# A minibinder against the FKBP-type domain of trigger factor

The starting design is a helical binder of 80 residues that rests its first and third helices against the FKBP-type PPIase domain of trigger factor from Opitutus terrae. All structures here are predicted, and every verdict on binding is computed from them rather than measured.

Target sequence: GDYVKLAYEGKIDGKPIAEIAPDKQIYSKVPQTWEEVEGANEGVIPGLGKQLAGLKVGDKKDVEIDFPADFAAVPELAGKKAVYAAEVLEVRERVLP

Starting design: SPEAEELADIGIHLLLNRIVKLAQKKKLTIRQIKRIIRAAKRVLRENGHLFSEEARVHIREFISILKDIVKARKKKRAAQ

Predicted starting complex, target first:
């Protein structure tokens, strides 16, 4: 589907995830990244991209994310509720034939 | 060239994120994950100069994530 370039920072109970899992910044604070909104190239934050669908460049949204209980990628986040402050930096529609 | 570096950075980010998701969803075996870790380390050693520092940091974090997934699977297997 469509692609977005976004920035995000995640917090659990107001505490930056960067302090909880400092060796895995792709889950904590990312100044820019390209992700497919929905599809094979979705980002690593479960469900984040879907909640940004329909937003335009410059839009910001606080997104609630429920990490699954079995989250081996970052055990410190397993079963936690996080809030990701996300900003849409660019939007790119997939060109259809 | 700067254009080639940018395309390589974008491509590697998308690929690495997809692999992490497959590993997290148990779509890859421990053997497959270990093979990918070895390949990623080789890329850093032999081709790291083709990537920005940000991309190299991402590759290192990717390796750390996969190692933790392997560790979690071995711990679960040992506890059964």
């Amino acid at each position: 589907g469509d692609y977005v370039k976004l920035a995000y920072e995640g917090k659990i109970d107001g505490k930056p995830i960067a302090e909880i899992a400092p060796d895995k910044q792709i889950y904590s604070k990312v100044p820019q990244t390209w992700e497919e909104v929905e599809g094979a190239n979705e980002g690593v934050i479960p469900g984040l991209g879907k909640q940004l669908a329909g937003l335009k460049v410059g839009d910001k949204k606080d997104v609630e994310i429920d990490f699954p209980a079995d989250f081996a990628a970052v055990p410190e986040l397993a079963g936690k509720k996080a809030v990701y402050a996300a900003e849409v930096l660019e939007v790119r529609e997939r060109v259809l034939p | 060239s700067p254009e080639a570096e940018e395309l390589a950075d974008i491509g590697i980010h998308l690929l690495l994120n997809r692999i992490v998701k497959l590993a997290q969803k148990k779509k890859l075996t421990i053997r497959q994950i270990k093979r990918i870790i070895r390949a990623a380390k080789r890329v850093l050693r032999e081709n790291g100069h083709l990537f920005s520092e940000e991309a190299r940091v991402h590759i290192r974090e990717f390796i750390s994530i996969l190692k933790d997934i392997v560790k979690a699977r071995k711990k679960k297997r040992a506890a059964q």

Along binder helix 1, Ile10 lies against target Trp34, Asn17 and Val20 meet target Val44, and Lys21 and Gln24 form hydrogen bonds to the backbone of target loops. Just beyond that helix, Lys26 pairs with target Asp70. Along helix 3, Glu61, Ile65 and Asp68 face the target's stretch from Asp23 to Tyr27, while Ile69 covers target Ala72 and Ala73.

Each mutant is made from the running best, initially this design, and compared with it. Target residues are always identified as such; the rest belong to the binder.

## Helix 3 beside target Lys24

Does predicted binding survive methionine in place of Asp68 intact? No, it weakens. The aspartate forms a salt bridge with target Lys24, although it also sits near the like charge of target Asp23. Methionine cannot supply that bridge, but the mutant cannot be placed reliably on the target, so the cause remains uncertain.

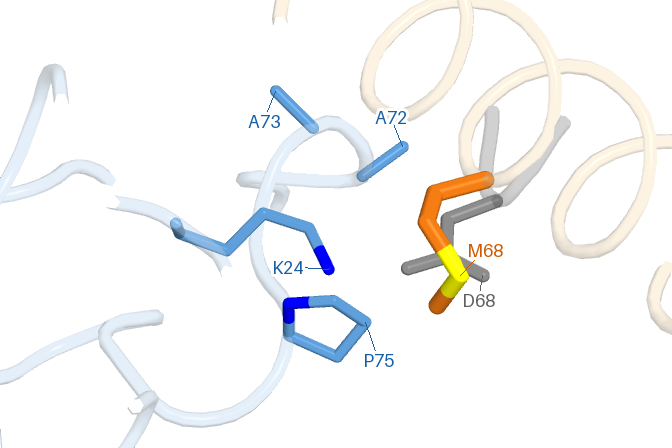
Methionine (orange) in place of Asp68 (gray), with target Lys24, Ala72, Ala73 and Pro75 in blue. Only one of the repeated predictions is pictured each time, with dashes for its possible hydrogen bonds; the text goes by what most predictions agree on, which may be fewer bonds.

## Helix 1 beside target Trp34 and Phe71

Does the mutant with isoleucine in place of His13 outperform the running best? It does in the prediction, and it becomes the new running best. Histidine has no steady partner, whereas isoleucine lies against target Trp34, whose broad ring probably suits a nonpolar neighbor. Nearby, Glu6 gains contact with that ring and a salt bridge to target Arg92, although Lys21 loses its backbone hydrogen bonds.

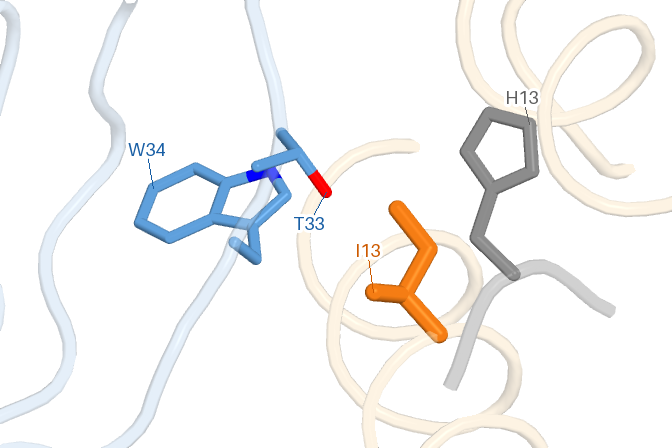
Isoleucine in place of His13, beside target Thr33 and Trp34.

Which direction does predicted affinity move with phenylalanine in place of Gln24? Downward. Glutamine touches target Phe71 and Ala73, while the ring spreads over target Pro68, Asp70, Phe71 and Ala72. The salt bridge from Lys26 to target Asp70 disappears, suggesting that a bulky nonpolar group disturbs this partly polar patch.

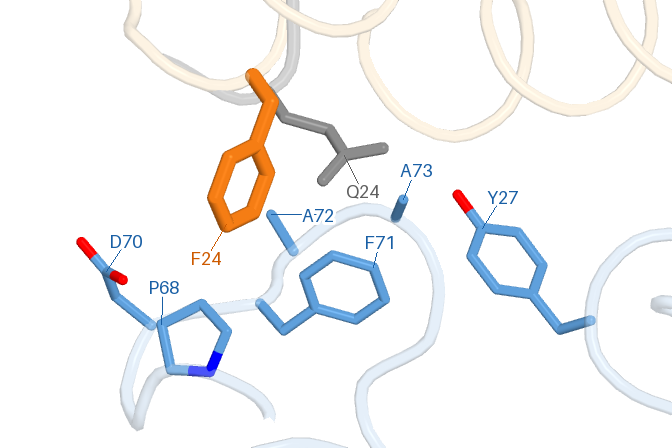
Phenylalanine in place of Gln24, with target Pro68, Asp70, Phe71, Ala72 and Ala73.

## The patches around target Arg92 and Ile26

Is glycine in place of Glu6, together with valine in place of Glu61, a gain or a loss for predicted binding? Seemingly a loss. Glu6 pairs with target Arg92, while Glu61 on helix 3 only grazes target Gln25 and Ile26. No dependable bound arrangement emerges for the mutant. Losing the charge pair or destabilizing a helix could matter, but neither substitution can be singled out.

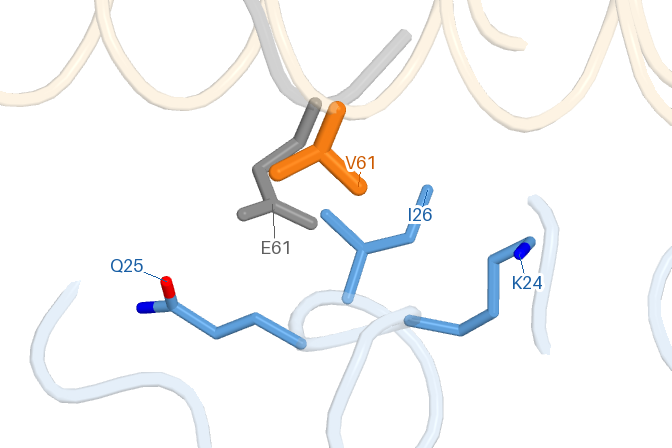
Valine in place of Glu61, near target Lys24, Gln25 and Ile26.

Does modelled binding hold up with tyrosine in place of Glu61 and tryptophan in place of Phe62? No, it weakens greatly. Both original residues lie by target Ile26, with Phe62 making the firmer contact. Two enlarged side chains may crowd this spot, though the mutant's position on the target is too uncertain to show it.

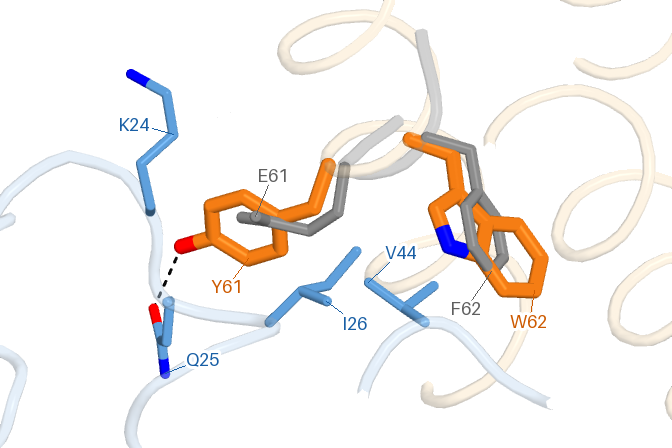
Tyrosine in place of Glu61 and tryptophan in place of Phe62, with target Lys24, Gln25, Ile26 and Val44.

Is it fair to say that phenylalanine in place of Glu6, with asparagine in place of His58, beats the running best? No, it is predicted to underperform. Phenylalanine still touches target Trp34 and Arg92 but cannot form the salt bridge. On helix 3, asparagine loses the histidine's hydrogen bond to target Thr33. Either loss could contribute, as could Ile13 slipping off target Trp34.

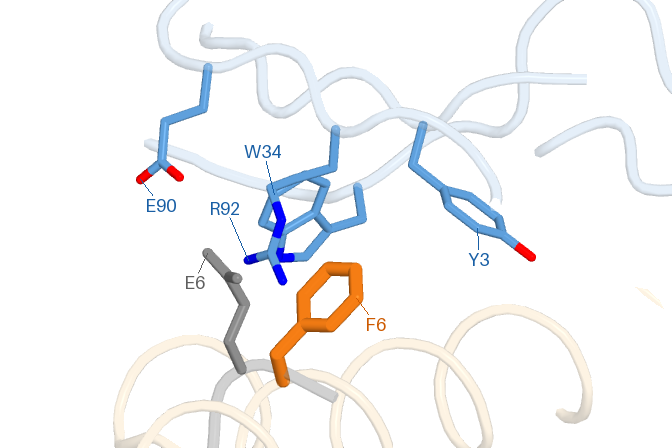
Phenylalanine in place of Glu6, among target Tyr3, Trp34, Glu90 and Arg92.

## The target's Asn41 loop and Ile26 helix

Where does computed affinity go with alanine in place of Arg18? Nowhere; it stays put. This helix 1 arginine donates a hydrogen bond to target Asn41, and alanine finds no lasting partner. That bond may be worth little, or a new salt bridge between Lys21 and target Glu42 may compensate. The running best keeps Arg18.

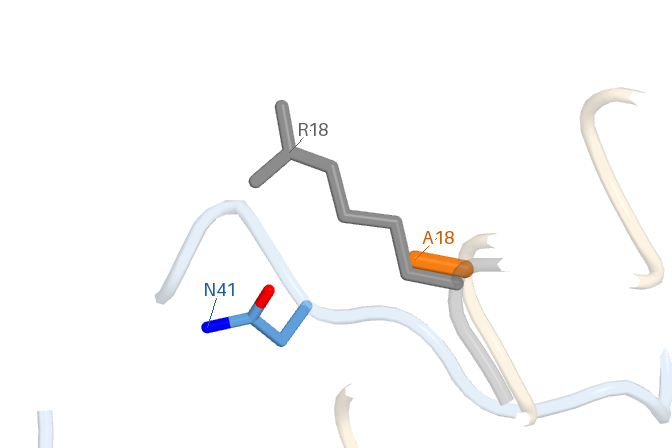
Alanine in place of Arg18, near target Asn41.

Would you call aspartate in place of Glu61, with valine in place of Phe62, a gain or a loss? Seemingly a gain in predicted binding, and both are carried forward. Where glutamate only brushes target Ile26, aspartate rests against it and accepts a hydrogen bond from its backbone. Valine touches that residue more lightly than phenylalanine does, and His58 leaves target Thr33. Smaller side chains may seat helix 3 better, but the credit belongs to the pair.

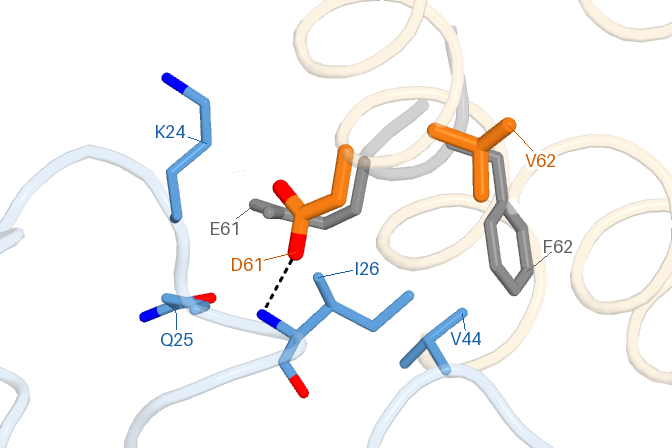
Aspartate in place of Glu61 and valine in place of Phe62, with target Lys24, Gln25, Ile26 and Val44.

Does predicted binding survive serine in place of Lys21? Yes, and it improves, making this the running best. Serine stays against target Glu42 without the lysine's salt bridge. Elsewhere, Leu14 gains contact with target Glu36, and Asp61 loses its backbone hydrogen bond. These contacts do not readily explain the gain, though exposed charge pairs often contribute little in water.

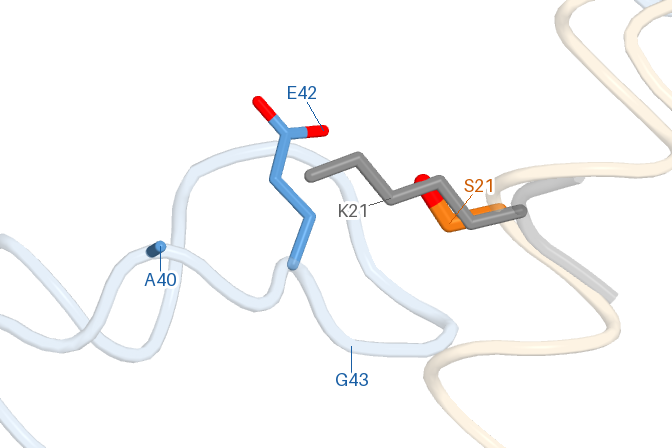
Serine in place of Lys21, beside target Ala40, Glu42 and Gly43.

## The loops around target Glu42 and Ala73

Does the mutant with phenylalanine in place of Ser21 and valine in place of Asp68 outperform the running best? No, predicted performance is on par, and neither is kept. The ring adds target Asn41 to the contact with target Glu42, while valine trades the salt bridge to target Lys24 for glancing contacts. The effects may cancel, or both may be small.

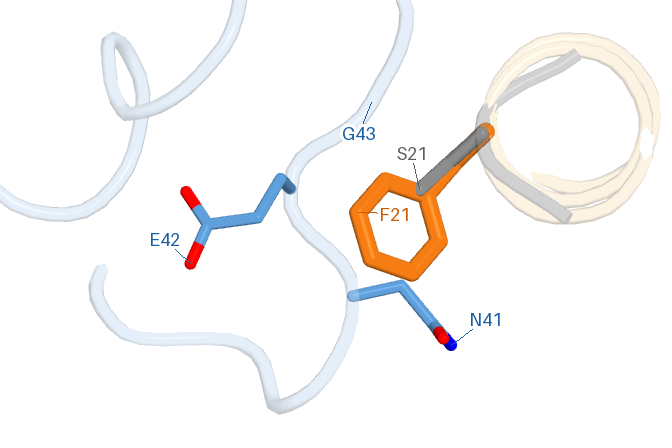
Phenylalanine in place of Ser21, beside target Asn41, Glu42 and Gly43.

Which way does predicted affinity move with leucine in place of both Ile13 and Ile69? Downward. The leucines keep the same partners, target Trp34 for position 13 and target Ala72 and Ala73 for position 69. However, Ser21 loses touch with target Glu42, and Ile65 with target Ile26. Different branching at either site may shift how the helices sit.

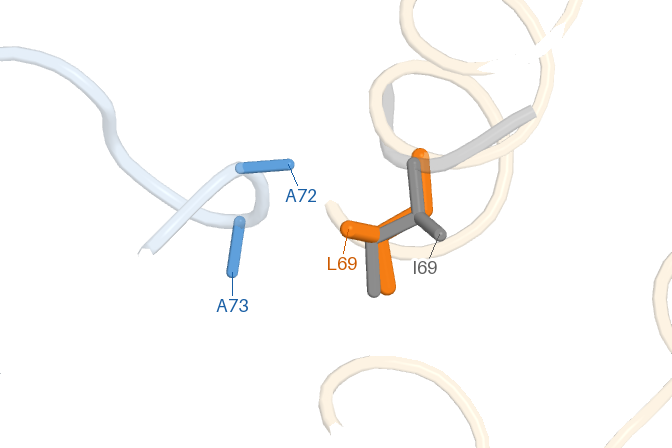
Leucine in place of Ile69, with target Ala72 and Ala73.

Is aspartate in place of Lys25, with lysine in place of Arg77, a gain or a loss for modelled binding? Seemingly neither, and the running best stands. Position 25 on helix 1 gives up a salt bridge to target Glu42, while position 77 on helix 3 has no steady contact either way. Pairing with this glutamate again looks dispensable.

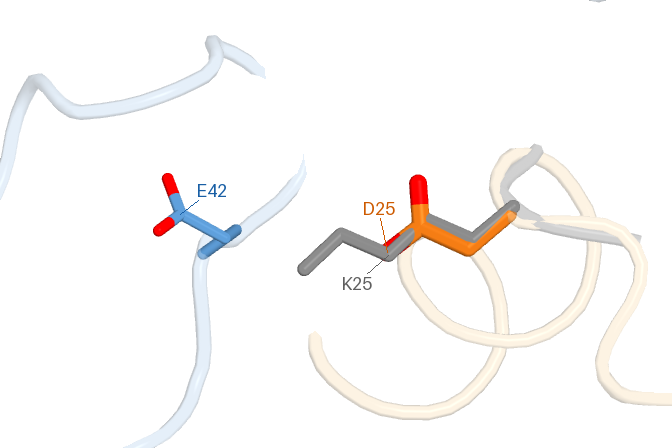
Aspartate in place of Lys25, near target Glu42.

Does computed binding survive valine in place of Ile69? Yes, intact, though the substitution is not adopted. Valine keeps contact with target Ala73 but no longer reaches target Ala72. It branches next to the backbone as isoleucine does, which may preserve enough of the fit.

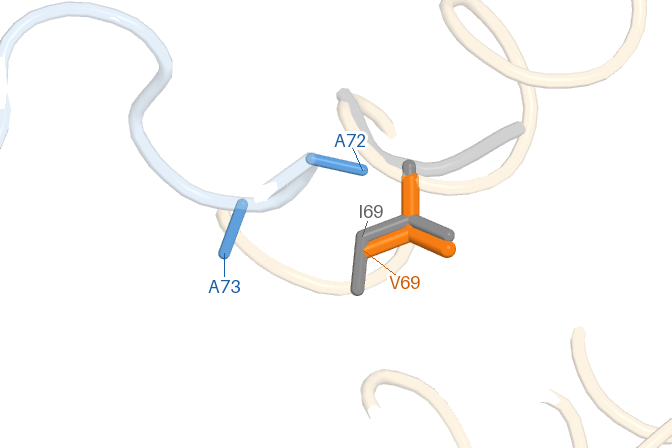
Valine in place of Ile69, with target Ala72 and Ala73.

Does methionine in place of the binder's Ala72 improve on the running best? No, the two are predicted to be on par, so alanine stays. The longer side chain turns a faint touch on target Ala72 into fuller contact with it and target Pro75, and Lys76 pairs with target Asp70. Extra contact at this end of helix 3 apparently adds little.

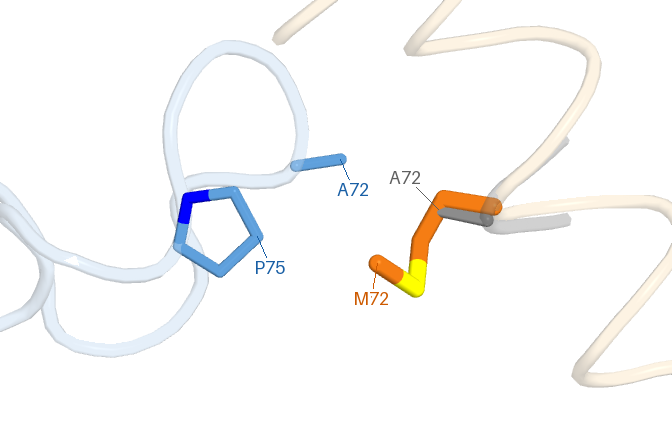
Methionine in place of binder Ala72, beside target Ala72 and Pro75.

## The strands around target Tyr3 and Trp34

Which direction does expected affinity take with serine in place of Ile10 and tryptophan in place of His58? It stays about level, and neither is carried forward. Serine retains target Trp34 as a neighbor but loses target Tyr3. Histidine touches only target Ile26, whereas tryptophan also reaches target Val30, Thr33 and Val44. A gain on one helix may offset a loss on the other.

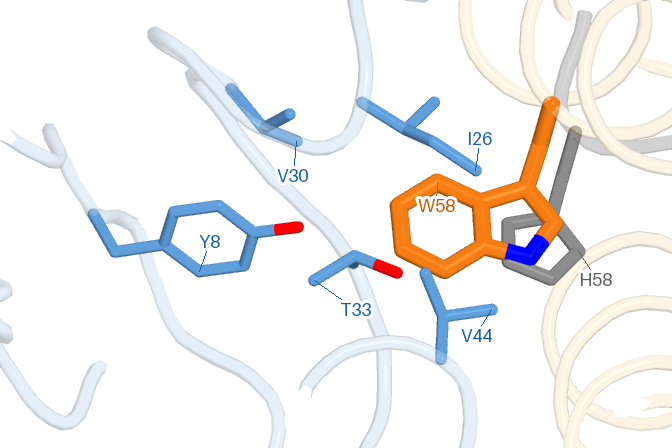
Tryptophan in place of His58, among target Tyr8, Ile26, Val30, Thr33 and Val44.

Would you judge methionine in place of Ile10, with valine in place of Leu14, a gain or a loss? Seemingly a gain in predicted binding, and the pair enters the running best. Methionine keeps target Tyr3 and Trp34 and extends to target Arg92; valine keeps target Tyr3 and Glu36 but releases target Glu35. Asn17 now hydrogen bonds to the backbone of target Trp34, and Arg18 pairs with target Glu36. Together, a flexible side chain and a smaller neighbor may settle helix 1 against the strands.

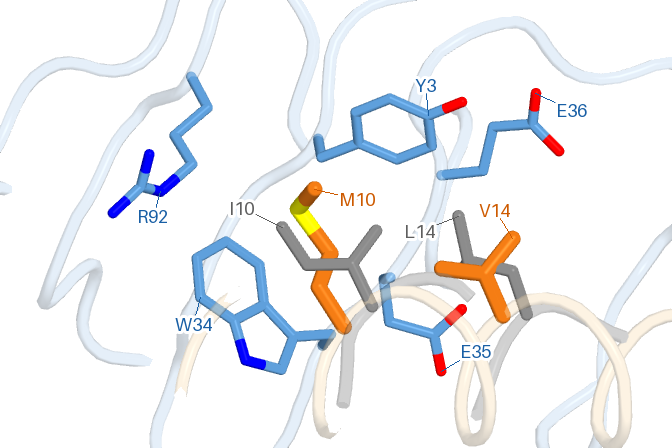
Methionine in place of Ile10 and valine in place of Leu14, with target Tyr3, Trp34, Glu35, Glu36 and Arg92.

Does predicted binding withstand tyrosine in place of Met10 and asparagine in place of Asp68? No, it weakens. Tyrosine has the same partners as methionine, while asparagine exchanges the salt bridge to target Lys24 for a backbone hydrogen bond to target Ala73. Arg18 also loses its bridge to target Glu36. The rigid ring, the lost charge pairs or both could be responsible.

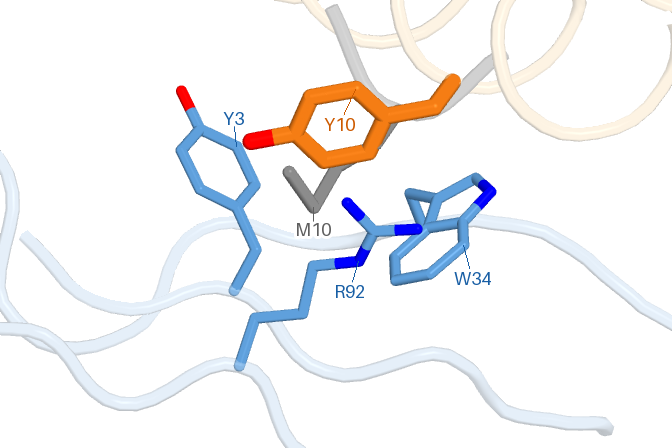
Tyrosine in place of Met10, with target Tyr3, Trp34 and Arg92.

Does phenylalanine in place of Glu6, on its own, outperform the running best? No, it is predicted to underperform by a wide margin. Contact with target Trp34 and Arg92 persists, but the salt bridge to that arginine is gone. With no second substitution involved, this suggests that the negative charge matters here, despite the nearby target Glu90.

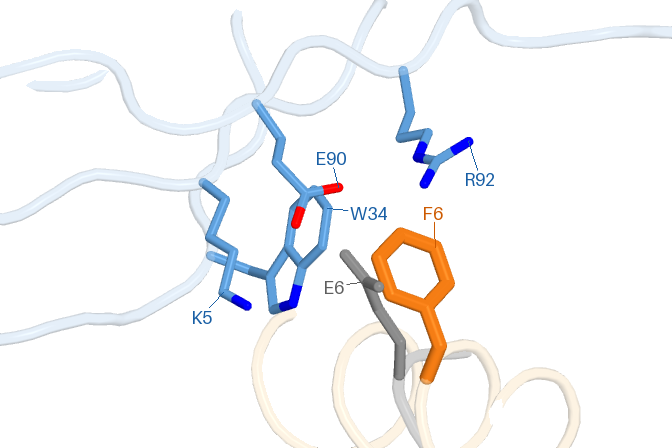
Phenylalanine in place of Glu6, among target Lys5, Trp34, Glu90 and Arg92.

Where does modelled affinity move with isoleucine in place of Asn17 and tryptophan in place of His58? Essentially nowhere, so neither is kept. Isoleucine touches target Gly43, giving up the asparagine's contact with target Val44 and its hydrogen bond to target Trp34. Tryptophan reaches beyond target Ile26 to target Val30 and Val44, which may make up for losses along helix 1.

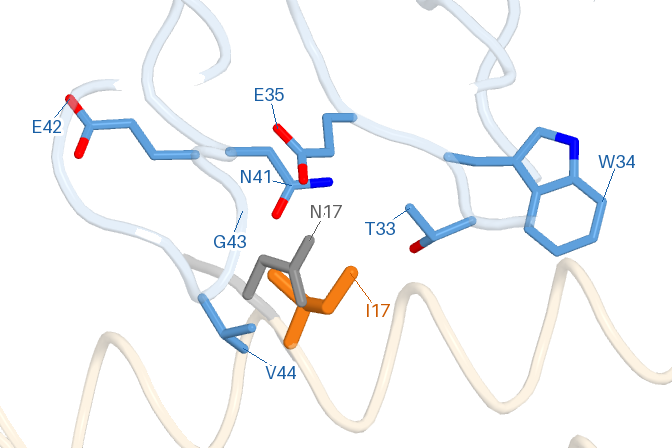
Isoleucine in place of Asn17, near target Trp34, Gly43 and Val44.

## The whole interface

The best design overall is the mutant that brings in Met10 and Val14, and it also carries Ile13, Ser21, Asp61 and Val62. Its predicted binding is far better than that of the starting design, and its interface is modelled with confidence.

Final design: SPEAEELADMGIIVLLNRIVSLAQKKKLTIRQIKRIIRAAKRVLRENGHLFSEEARVHIRDVISILKDIVKARKKKRAAQ

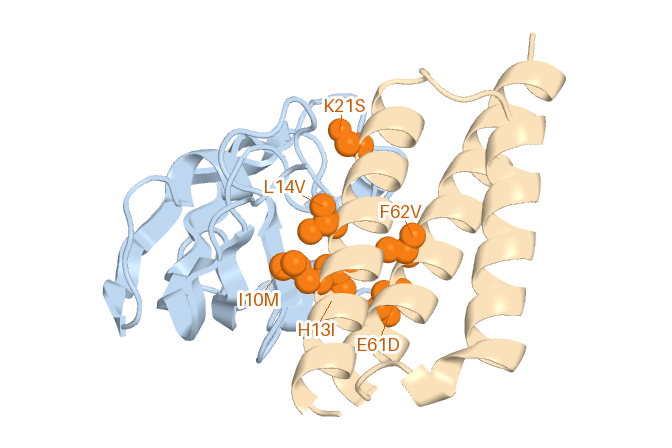
The final complex, with the target in pale blue, the binder in pale orange and side chains that differ from the start as orange spheres.

On helix 1, the predictions favor nonpolar side chains around target Tyr3 and Trp34: isoleucine at 13, and methionine at 10 together with valine at 14. Beside that patch, they favor glutamate at 6 to pair with target Arg92. Further along, serine does better than lysine at 21, and glutamine does better than phenylalanine at 24, where it hydrogen bonds to the backbone of target Asp70, Ala72 and Ala73.

On helix 3, they favor the compact pair Asp61 and Val62 near target Ile26. Ile65 covers target Lys24, Tyr27 and Ala73, and either isoleucine or valine serves at 69. Aspartate at 68, facing target Lys24, is the safest choice tried there, although one mutant does without it at no net cost.

The predictions argue most strongly against phenylalanine at 6 and against enlarging 61 and 62 together with aromatic residues. They also disfavor methionine at 68 and leucine at both 13 and 69. Added bulk at 58 or 72 brings no net gain in these mutants, so the predictions favor matching shape and charge to each patch over simply touching more of the target.